Our starting design is a 120-residue nanobody set against a cupin domain-containing protein from Comamonadaceae.

Target: METLPTFDEFRTQALARGADEVLERVWAPGTVLELHTHPFDADALVVQGEMWLGEDGRERRLLAGDTFQLPAGKPHTERYGAEGATYWVARRNV

Starting nanobody: QVQLQESGGGLVQPGGSLRLSCAASGSILNINLMGWYRQDPGKGRELVALIRSNGKTQYAGSVKGRFTISRDNAKNTVYLEMSSLKPEDTAVYYCNAEKLIAPYQVAEFWGQGTQVTVSS

In silico complex, binder last:
């Protein structure tokens, strides 16, 4: 099993690749985010829990160790499992 | 908890102008990112314009040169000046704020929306 980085390791690597900010997002059980966009590129690593990311009319399940990328302006949905989820995200302003 | 209230929407003819306002219930000095998003029926909310606490702005390509975002810290208000309005600008416009609540954590706040309709 691949060992997850620490937040500091994730942040250091993301900043070295040009991220403008790096955040931890903690999402409550059962949270649903309807279709929306963000003004930045997002590169995220799920570190705890379970979520579903919806893009292009399809959903995919993400667990600890899984990553996702969303370019600025990409429409997407998010829904969070019965125990919520935490991901770390590197954002790059465009 | 920050509450946001939009105003200034309405019906306008193509080529017209509107000014949207987003008033915050508290100081915006500690809010590092505020902006405007819009939503067409059946679609998600998309960026229109944003302004950071350092004054840096960003615009969607479709509105560059026509819209201007600004903030008035004394009034805890963010404005969107819209000119040369087109029918495709018709949408509900939402104010959004993102507040840094810890070194790496943010809280996000949305207004209830104001309708802009551009039609003959």
């Amino acid at each position: 099993m691949e060992t997850l980085p620490t937040f500091d390791e994730f942040r250091t690597q993301a900043l070295a690749r040009g991220a403008d900010e790096v955040l931890e997002r903690v999402w409550a059980p059962g949270t649903v985010l309807e279709l929306h966009t963000h003004p930045f590129d997002a590169d995220a690593l799920v570190v705890q829990g379970e979520m579903w990311l919806g893009e292009d009319g399809r959903e995919r399940r993400l667990l600890a160790g899984d990553t996702f990328q969303l370019p600025a302006g990409k429409p997407h949905t998010e829904r969070y499992g019965a125990e919520g989820a935490t991901y770390w995200v590197a954002r790059r302003n465009v | 908890q920050v509450q946001l209230q939009e105003s200034g929407g309405g019906l306008v003819q193509p080529g017209g102008s509107l000014r949207l306002s987003c008033a915050a219930s508290g100081s915006i000095l500690n809010i590092n990112l505020m902006g405007w998003y819009r939503q067409d029926p059946g679609k998600g909310r998309e960026l229109v314009a944003l302004i950071r606490s350092n004054g840096k702005t960003q615009y969607a390509g479709s509105v560059k040169g026509r819209f201007t975002i600004s903030r008035d810290n004394a009034k805890n208000t963010v404005y969107l000046e819209m000119s040369s309005l087109k029918p495709e600008d018709t949408a509900v416009y939402y104010c959004n704020a993102e507040k840094l609540i810890a070194p790496y954590q943010v809280a996000e706040f949305w207004g209830q929306g104001t309708q802009v309709t551009v039609s003959s």

All structures and binding outcomes here come from computation rather than experiment. Numbering runs sequentially along each chain, not by an antibody scheme.

The nanobody's CDR3 rests Tyr104 against the target's helical Phe7 and Arg11, and Val106 against its strand residues Leu23 and Arg25, while Glu98 forms a salt bridge with target Arg91. Elsewhere, binder Leu47, Leu50 and Gln58 gather around Pro39 in a target loop. This design is our first reference, the best so far, against which replacements are judged.

Q: Is the Arg52Leu + Val106Asn variant worse at binding than the reference?

A: Yes, it is predicted to be worse, and no reliable pose emerges. Arg52 in CDR2 has no steady contact to lose, so suspicion falls on putting polar asparagine where valine meets target Leu23 and Arg25.

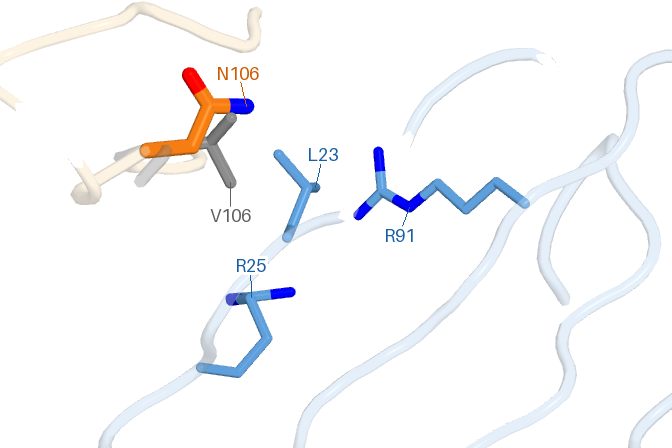
Val106Asn laid onto the earlier pose near target Leu23, Arg25 and Arg91, with the old side chain gray, the new one orange and target residues blue. In every panel, a dashed line is a polar contact in that particular model; the text counts only contacts that most of the models share.

Q: Does Leu33Phe + Gln58Lys + Ala107Gln favor binding or disfavor it?

A: The prediction favors it, making this the reference. Lys58 in CDR2 keeps glutamine's hydrogen bond to the backbone of target Pro39 and also reaches that of Asn93. Phe33 in CDR1 now grazes target Phe40 and Arg91, while position 107 still has no steady partner. Longer reach may help, though the credit can't be divided.

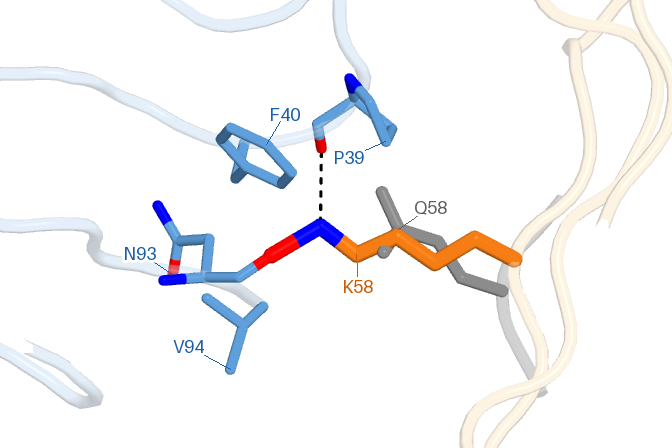
Gln58Lys beside target Pro39, Phe40, Asn93 and Val94.

Q: What happens to binding if we go with Leu50Met + Tyr104Ile + Val106Thr?

A: Predicted binding gets weaker. Met50 still lies against target Pro39, but Ile104 loses tyrosine's contact with target Arg11, and Thr106 trades packing against target Arg25 for a hydrogen bond. The lost packing may outweigh that bond and a new one from binder Tyr37 to target Thr37.

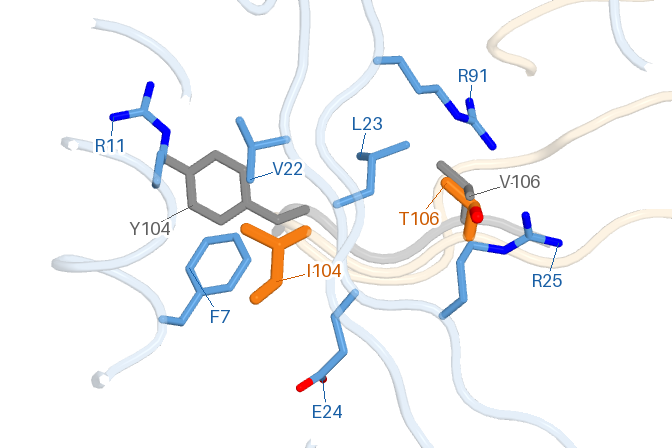
Tyr104Ile and Val106Thr among target Phe7, Arg11, Leu23, Glu24 and Arg25.

Q: Say we engineer Arg52Phe + Tyr104Leu into the binder. Gain, loss, or no real change?

A: A computed gain, and both replacements join the reference. Arg52, by now salt-bridged to target Glu21, gives way to a ring that keeps contact with target Val94 and adds Phe40, plausibly a better match for those nonpolar neighbors. Leu104 holds both target Phe7 and Arg11. Elsewhere, binder Gln39 and Glu98 gain links to target Glu34 and Arg25 respectively, while binder Arg45 loses its backbone pairing with target Thr37.

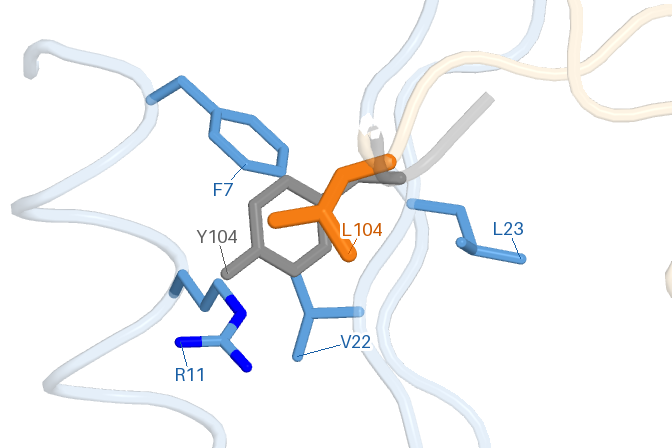
Tyr104Leu beside target Phe7, Arg11, Val22 and Leu23.

Q: Leu50Val + Gln107Val: keep or toss, binding-wise?

A: Toss; predicted binding worsens sharply, with no dependable pose. Gln107 only brushes target Val26, whereas Leu50 sits against target Pro39, which the shorter valine may struggle to reach.

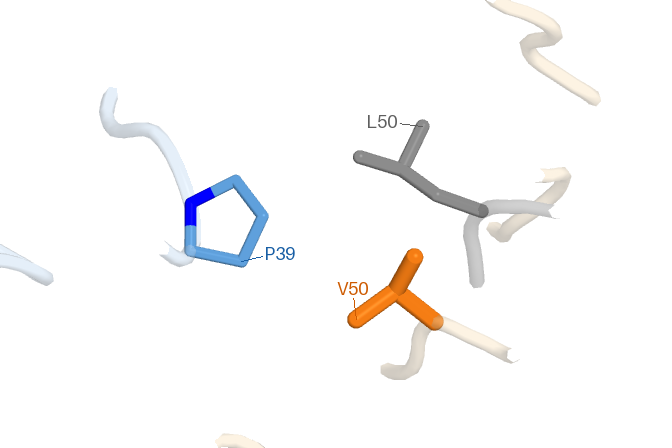
Leu50Val next to target Pro39.

Q: Is binding preserved, improved, or reduced following Phe33Ile + Val106Thr?

A: Greatly reduced in the prediction, which leaves the binder's placement uncertain. In the reference, Phe33 leans on target Phe40, and Val106 covers target Leu23 and Arg25 while its backbone pairs with Glu24 and Val26. Removing the ring and adding a hydroxyl could weaken both patches.

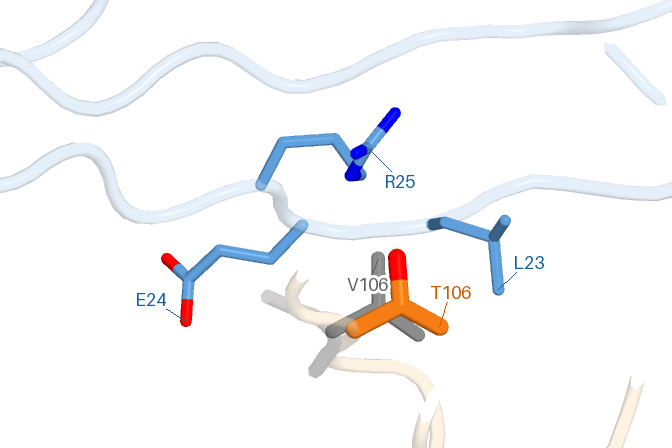
Val106Thr along target Leu23, Glu24 and Arg25.

Q: Is the Asn32Lys + Glu98Met variant a poorer binder than the reference?

A: Yes, it is expected to be far poorer, and lacks a convincing pose. Asn32 in CDR1 normally hydrogen-bonds to target Glu21, and Glu98 bridges target Arg25 and Arg91. Methionine removes a like charge near that glutamate, but giving up the salt bridges probably costs more.

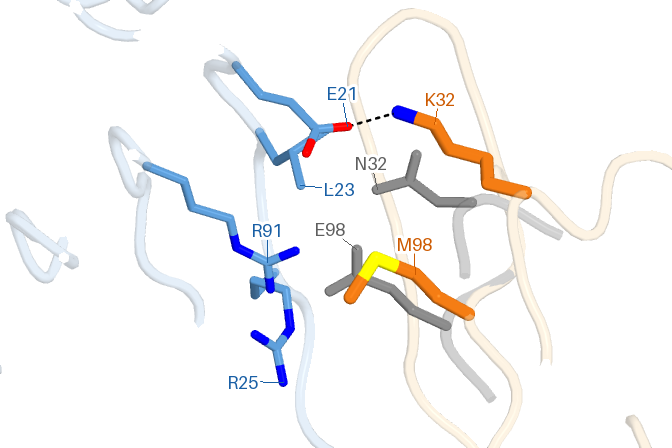
Glu98Met and Asn32Lys near target Glu21, Leu23, Arg25 and Arg91.

Q: Does Asn32Asp + Ile101Leu work for binding or against it?

A: Strongly against it, as modelled, with no trustworthy pose to inspect. Ile101 in CDR3 has no lasting contact, so the likelier problem is aspartate's negative charge facing target Glu21.

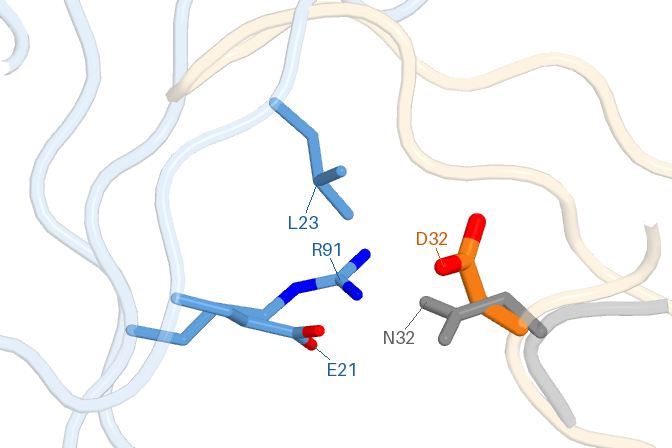
Asn32Asp laid onto the earlier pose near target Glu21, Leu23 and Arg91.

Q: What becomes of binding with Phe33Trp + Leu50Met + Glu108Tyr?

A: It is predicted to get much weaker, and the pose is unresolved. Glu108 in CDR3 lies against target Trp27 and forms a salt bridge with Arg25, which tyrosine cannot reproduce. Tryptophan may also crowd target Phe40, and methionine may fit target Pro39 less well.

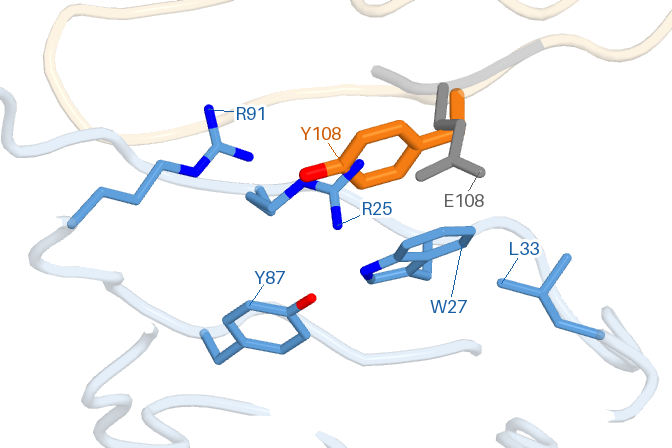
Glu108Tyr laid onto the earlier pose near target Arg25, Trp27 and Leu33.

Q: Say we build in Ile101Gly + Glu108Asn. Gain, loss, or no real change?

A: A large predicted loss, without a settled pose. Neutral asparagine forfeits the salt bridge to target Arg25 and has less reach toward Trp27. Glycine might also loosen CDR3, even at a position without steady target contact.

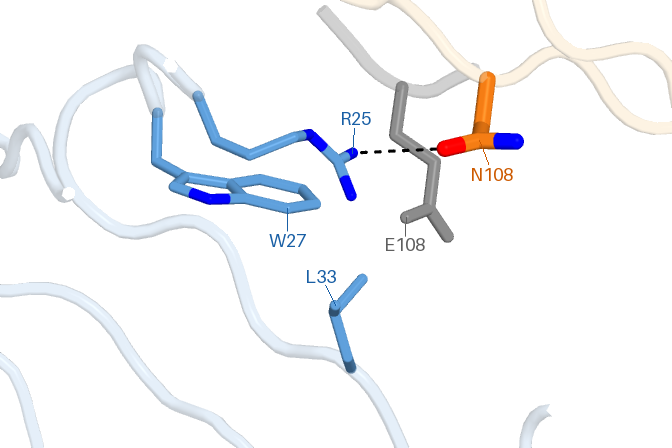
Glu108Asn beside target Arg25, Trp27 and Leu33.

Q: Is binding preserved, improved, or reduced after Asn32Pro + Leu50Gly?

A: Computed binding is heavily reduced, and no clear pose appears. Proline cannot donate asparagine's hydrogen bond to target Glu21, and glycine has no side chain to offer target Pro39. Either could also disturb the binder's own shape.

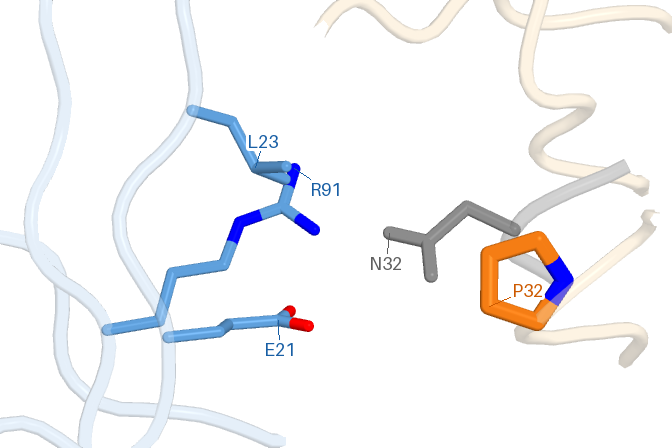
Asn32Pro near target Glu21, Leu23 and Arg91.

Q: Phe33Leu + Leu104Arg: keep or toss?

A: Toss; modelled binding is far worse. Leu33 only skims target Phe40, where phenylalanine packs. Arg104 retains leucine's contacts but brings a positive charge close to target Arg11. Looser packing and repulsion are both plausible causes.

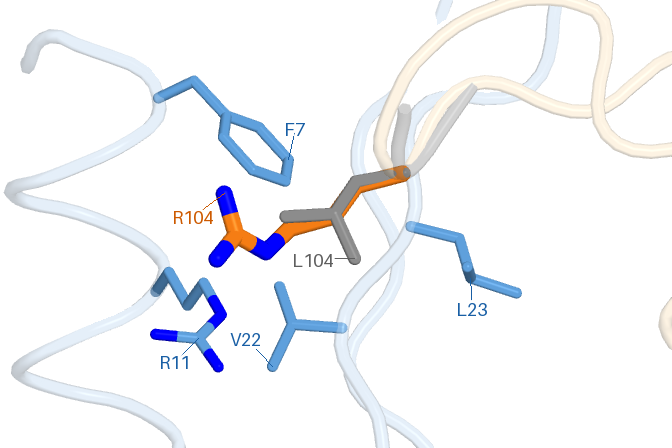
Leu104Arg beside target Phe7, Arg11, Val22 and Leu23.

Q: Is the Lys58Leu + Glu108Met variant worse at binding than the reference?

A: Yes, much worse by prediction, with no reliable placement. Leucine cannot make lysine's hydrogen bonds to the target backbone at Pro39 and Asn93, and methionine has no charge to pair with target Arg25. Nonpolar bulk apparently fails to compensate.

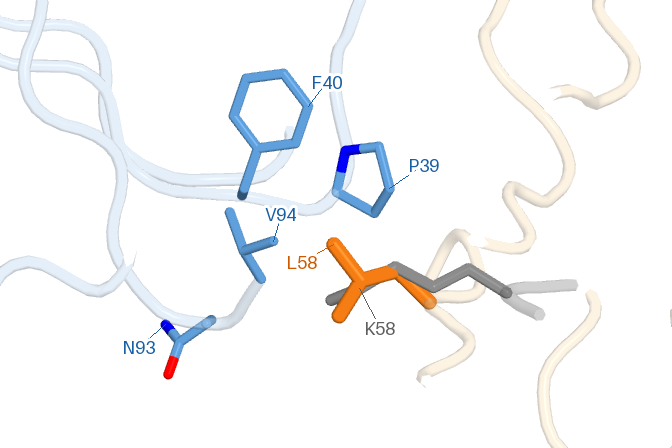
Lys58Leu beside target Pro39, Phe40, Asn93 and Val94.

Q: Does Ile101Thr + Leu104Phe favor binding or disfavor it?

A: The prediction disfavors it. The local contacts don't say why: Phe104 still meets target Phe7 and Arg11, and position 101 stays unengaged. A wider shift may matter, since binder Gln39, Glu98 and Gln105 lose contacts with target Glu34, Arg25 and Glu24 respectively.

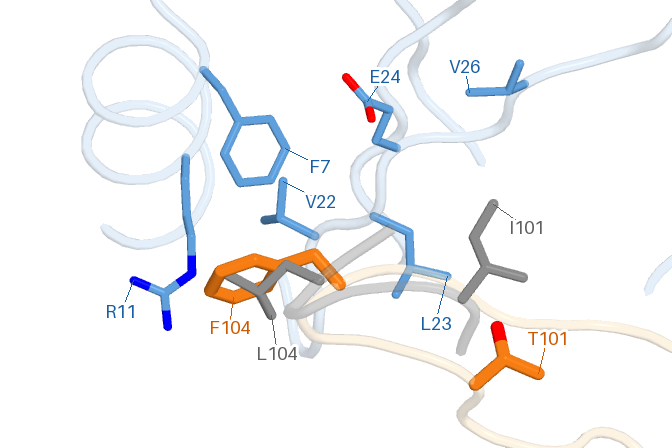
Leu104Phe and Ile101Thr with target Phe7, Arg11, Glu24 and Val26.

Q: What happens to binding if we choose Gln105Arg + Glu108Phe?

A: It is predicted to improve, and this becomes the reference. Arg105 in CDR3 turns a hydrogen bond with target Glu24 into a salt bridge and stays against Val26. Phe108 keeps contact with target Trp27 but gives up Arg25, while binder Tyr37 gains packing on target Thr37. The new charge pair may be what tips the balance.

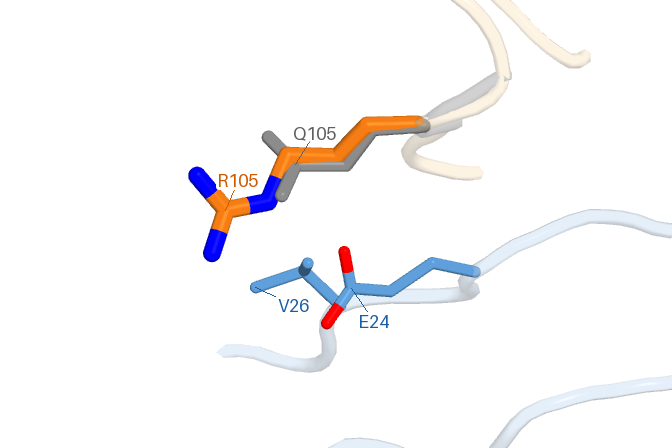
Gln105Arg beside target Glu24 and Val26.

Q: Say we introduce Lys99Val + Phe108Glu. Gain, loss, or no real change?

A: A predicted gain, so both are carried forward. Restoring Glu108 recovers the salt bridge to target Arg25 while retaining Trp27, though binder Tyr37 loses its new packing. Position 99 has no steady contact either way. The bridge is the more visible explanation, but valine could help indirectly.

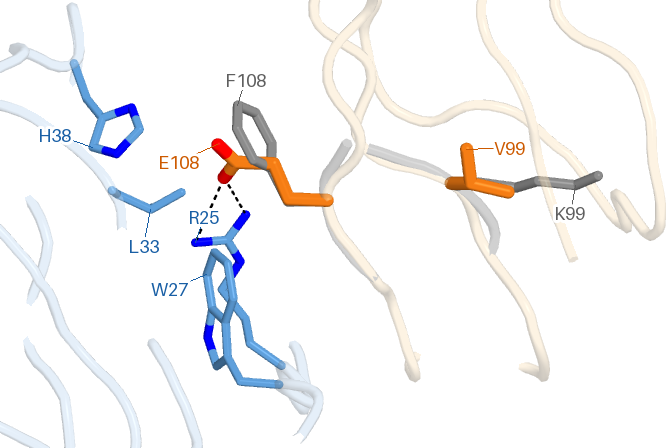
Phe108Glu and Lys99Val with target Arg25, Trp27, Leu33 and His38.

That round gives the best design overall, predicted to bind far better than the start, with a confidently modelled interface. It carries Leu33Phe + Arg52Phe + Gln58Lys + Lys99Val + Tyr104Leu + Gln105Arg + Ala107Gln.

Final nanobody: QVQLQESGGGLVQPGGSLRLSCAASGSILNINFMGWYRQDPGKGRELVALIFSNGKTKYAGSVKGRFTISRDNAKNTVYLEMSSLKPEDTAVYYCNAEVLIAPLRVQEFWGQGTQVTVSS

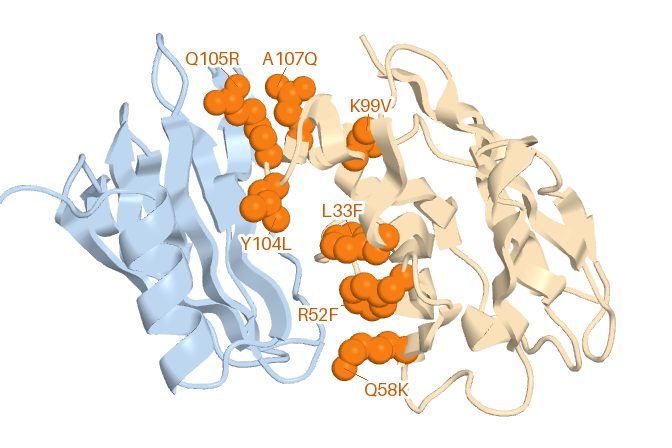
The final complex, with the target pale blue, the binder pale orange and side chains that differ from the start as orange spheres.

For this target, the predictions favor a CDR3 that pairs its backbone with the strand at Glu24 and Val26 and complements the charges around it: binder Arg105 for target Glu24, binder Glu98 for target Arg25 and Arg91, and binder Glu108 for target Arg25. Among these charges they favor modest nonpolar side chains, Leu104 against the target helix and Val106 against the strand.

Around the target's Pro39, Phe40 and Val94, they favor binder leucines at 47 and 50, phenylalanines at 33 and 52, and a long hydrogen-bond donor, lysine, at 58. Neutral Asn32 on the binder suits target Glu21.

The choices to avoid on the binder are polar residues at 106, shorter ones at 50, charge or proline at 32, positive charge at 104, and nonpolar substitutes at 58 or 98. Since every round changes several positions together, each preference remains an inference.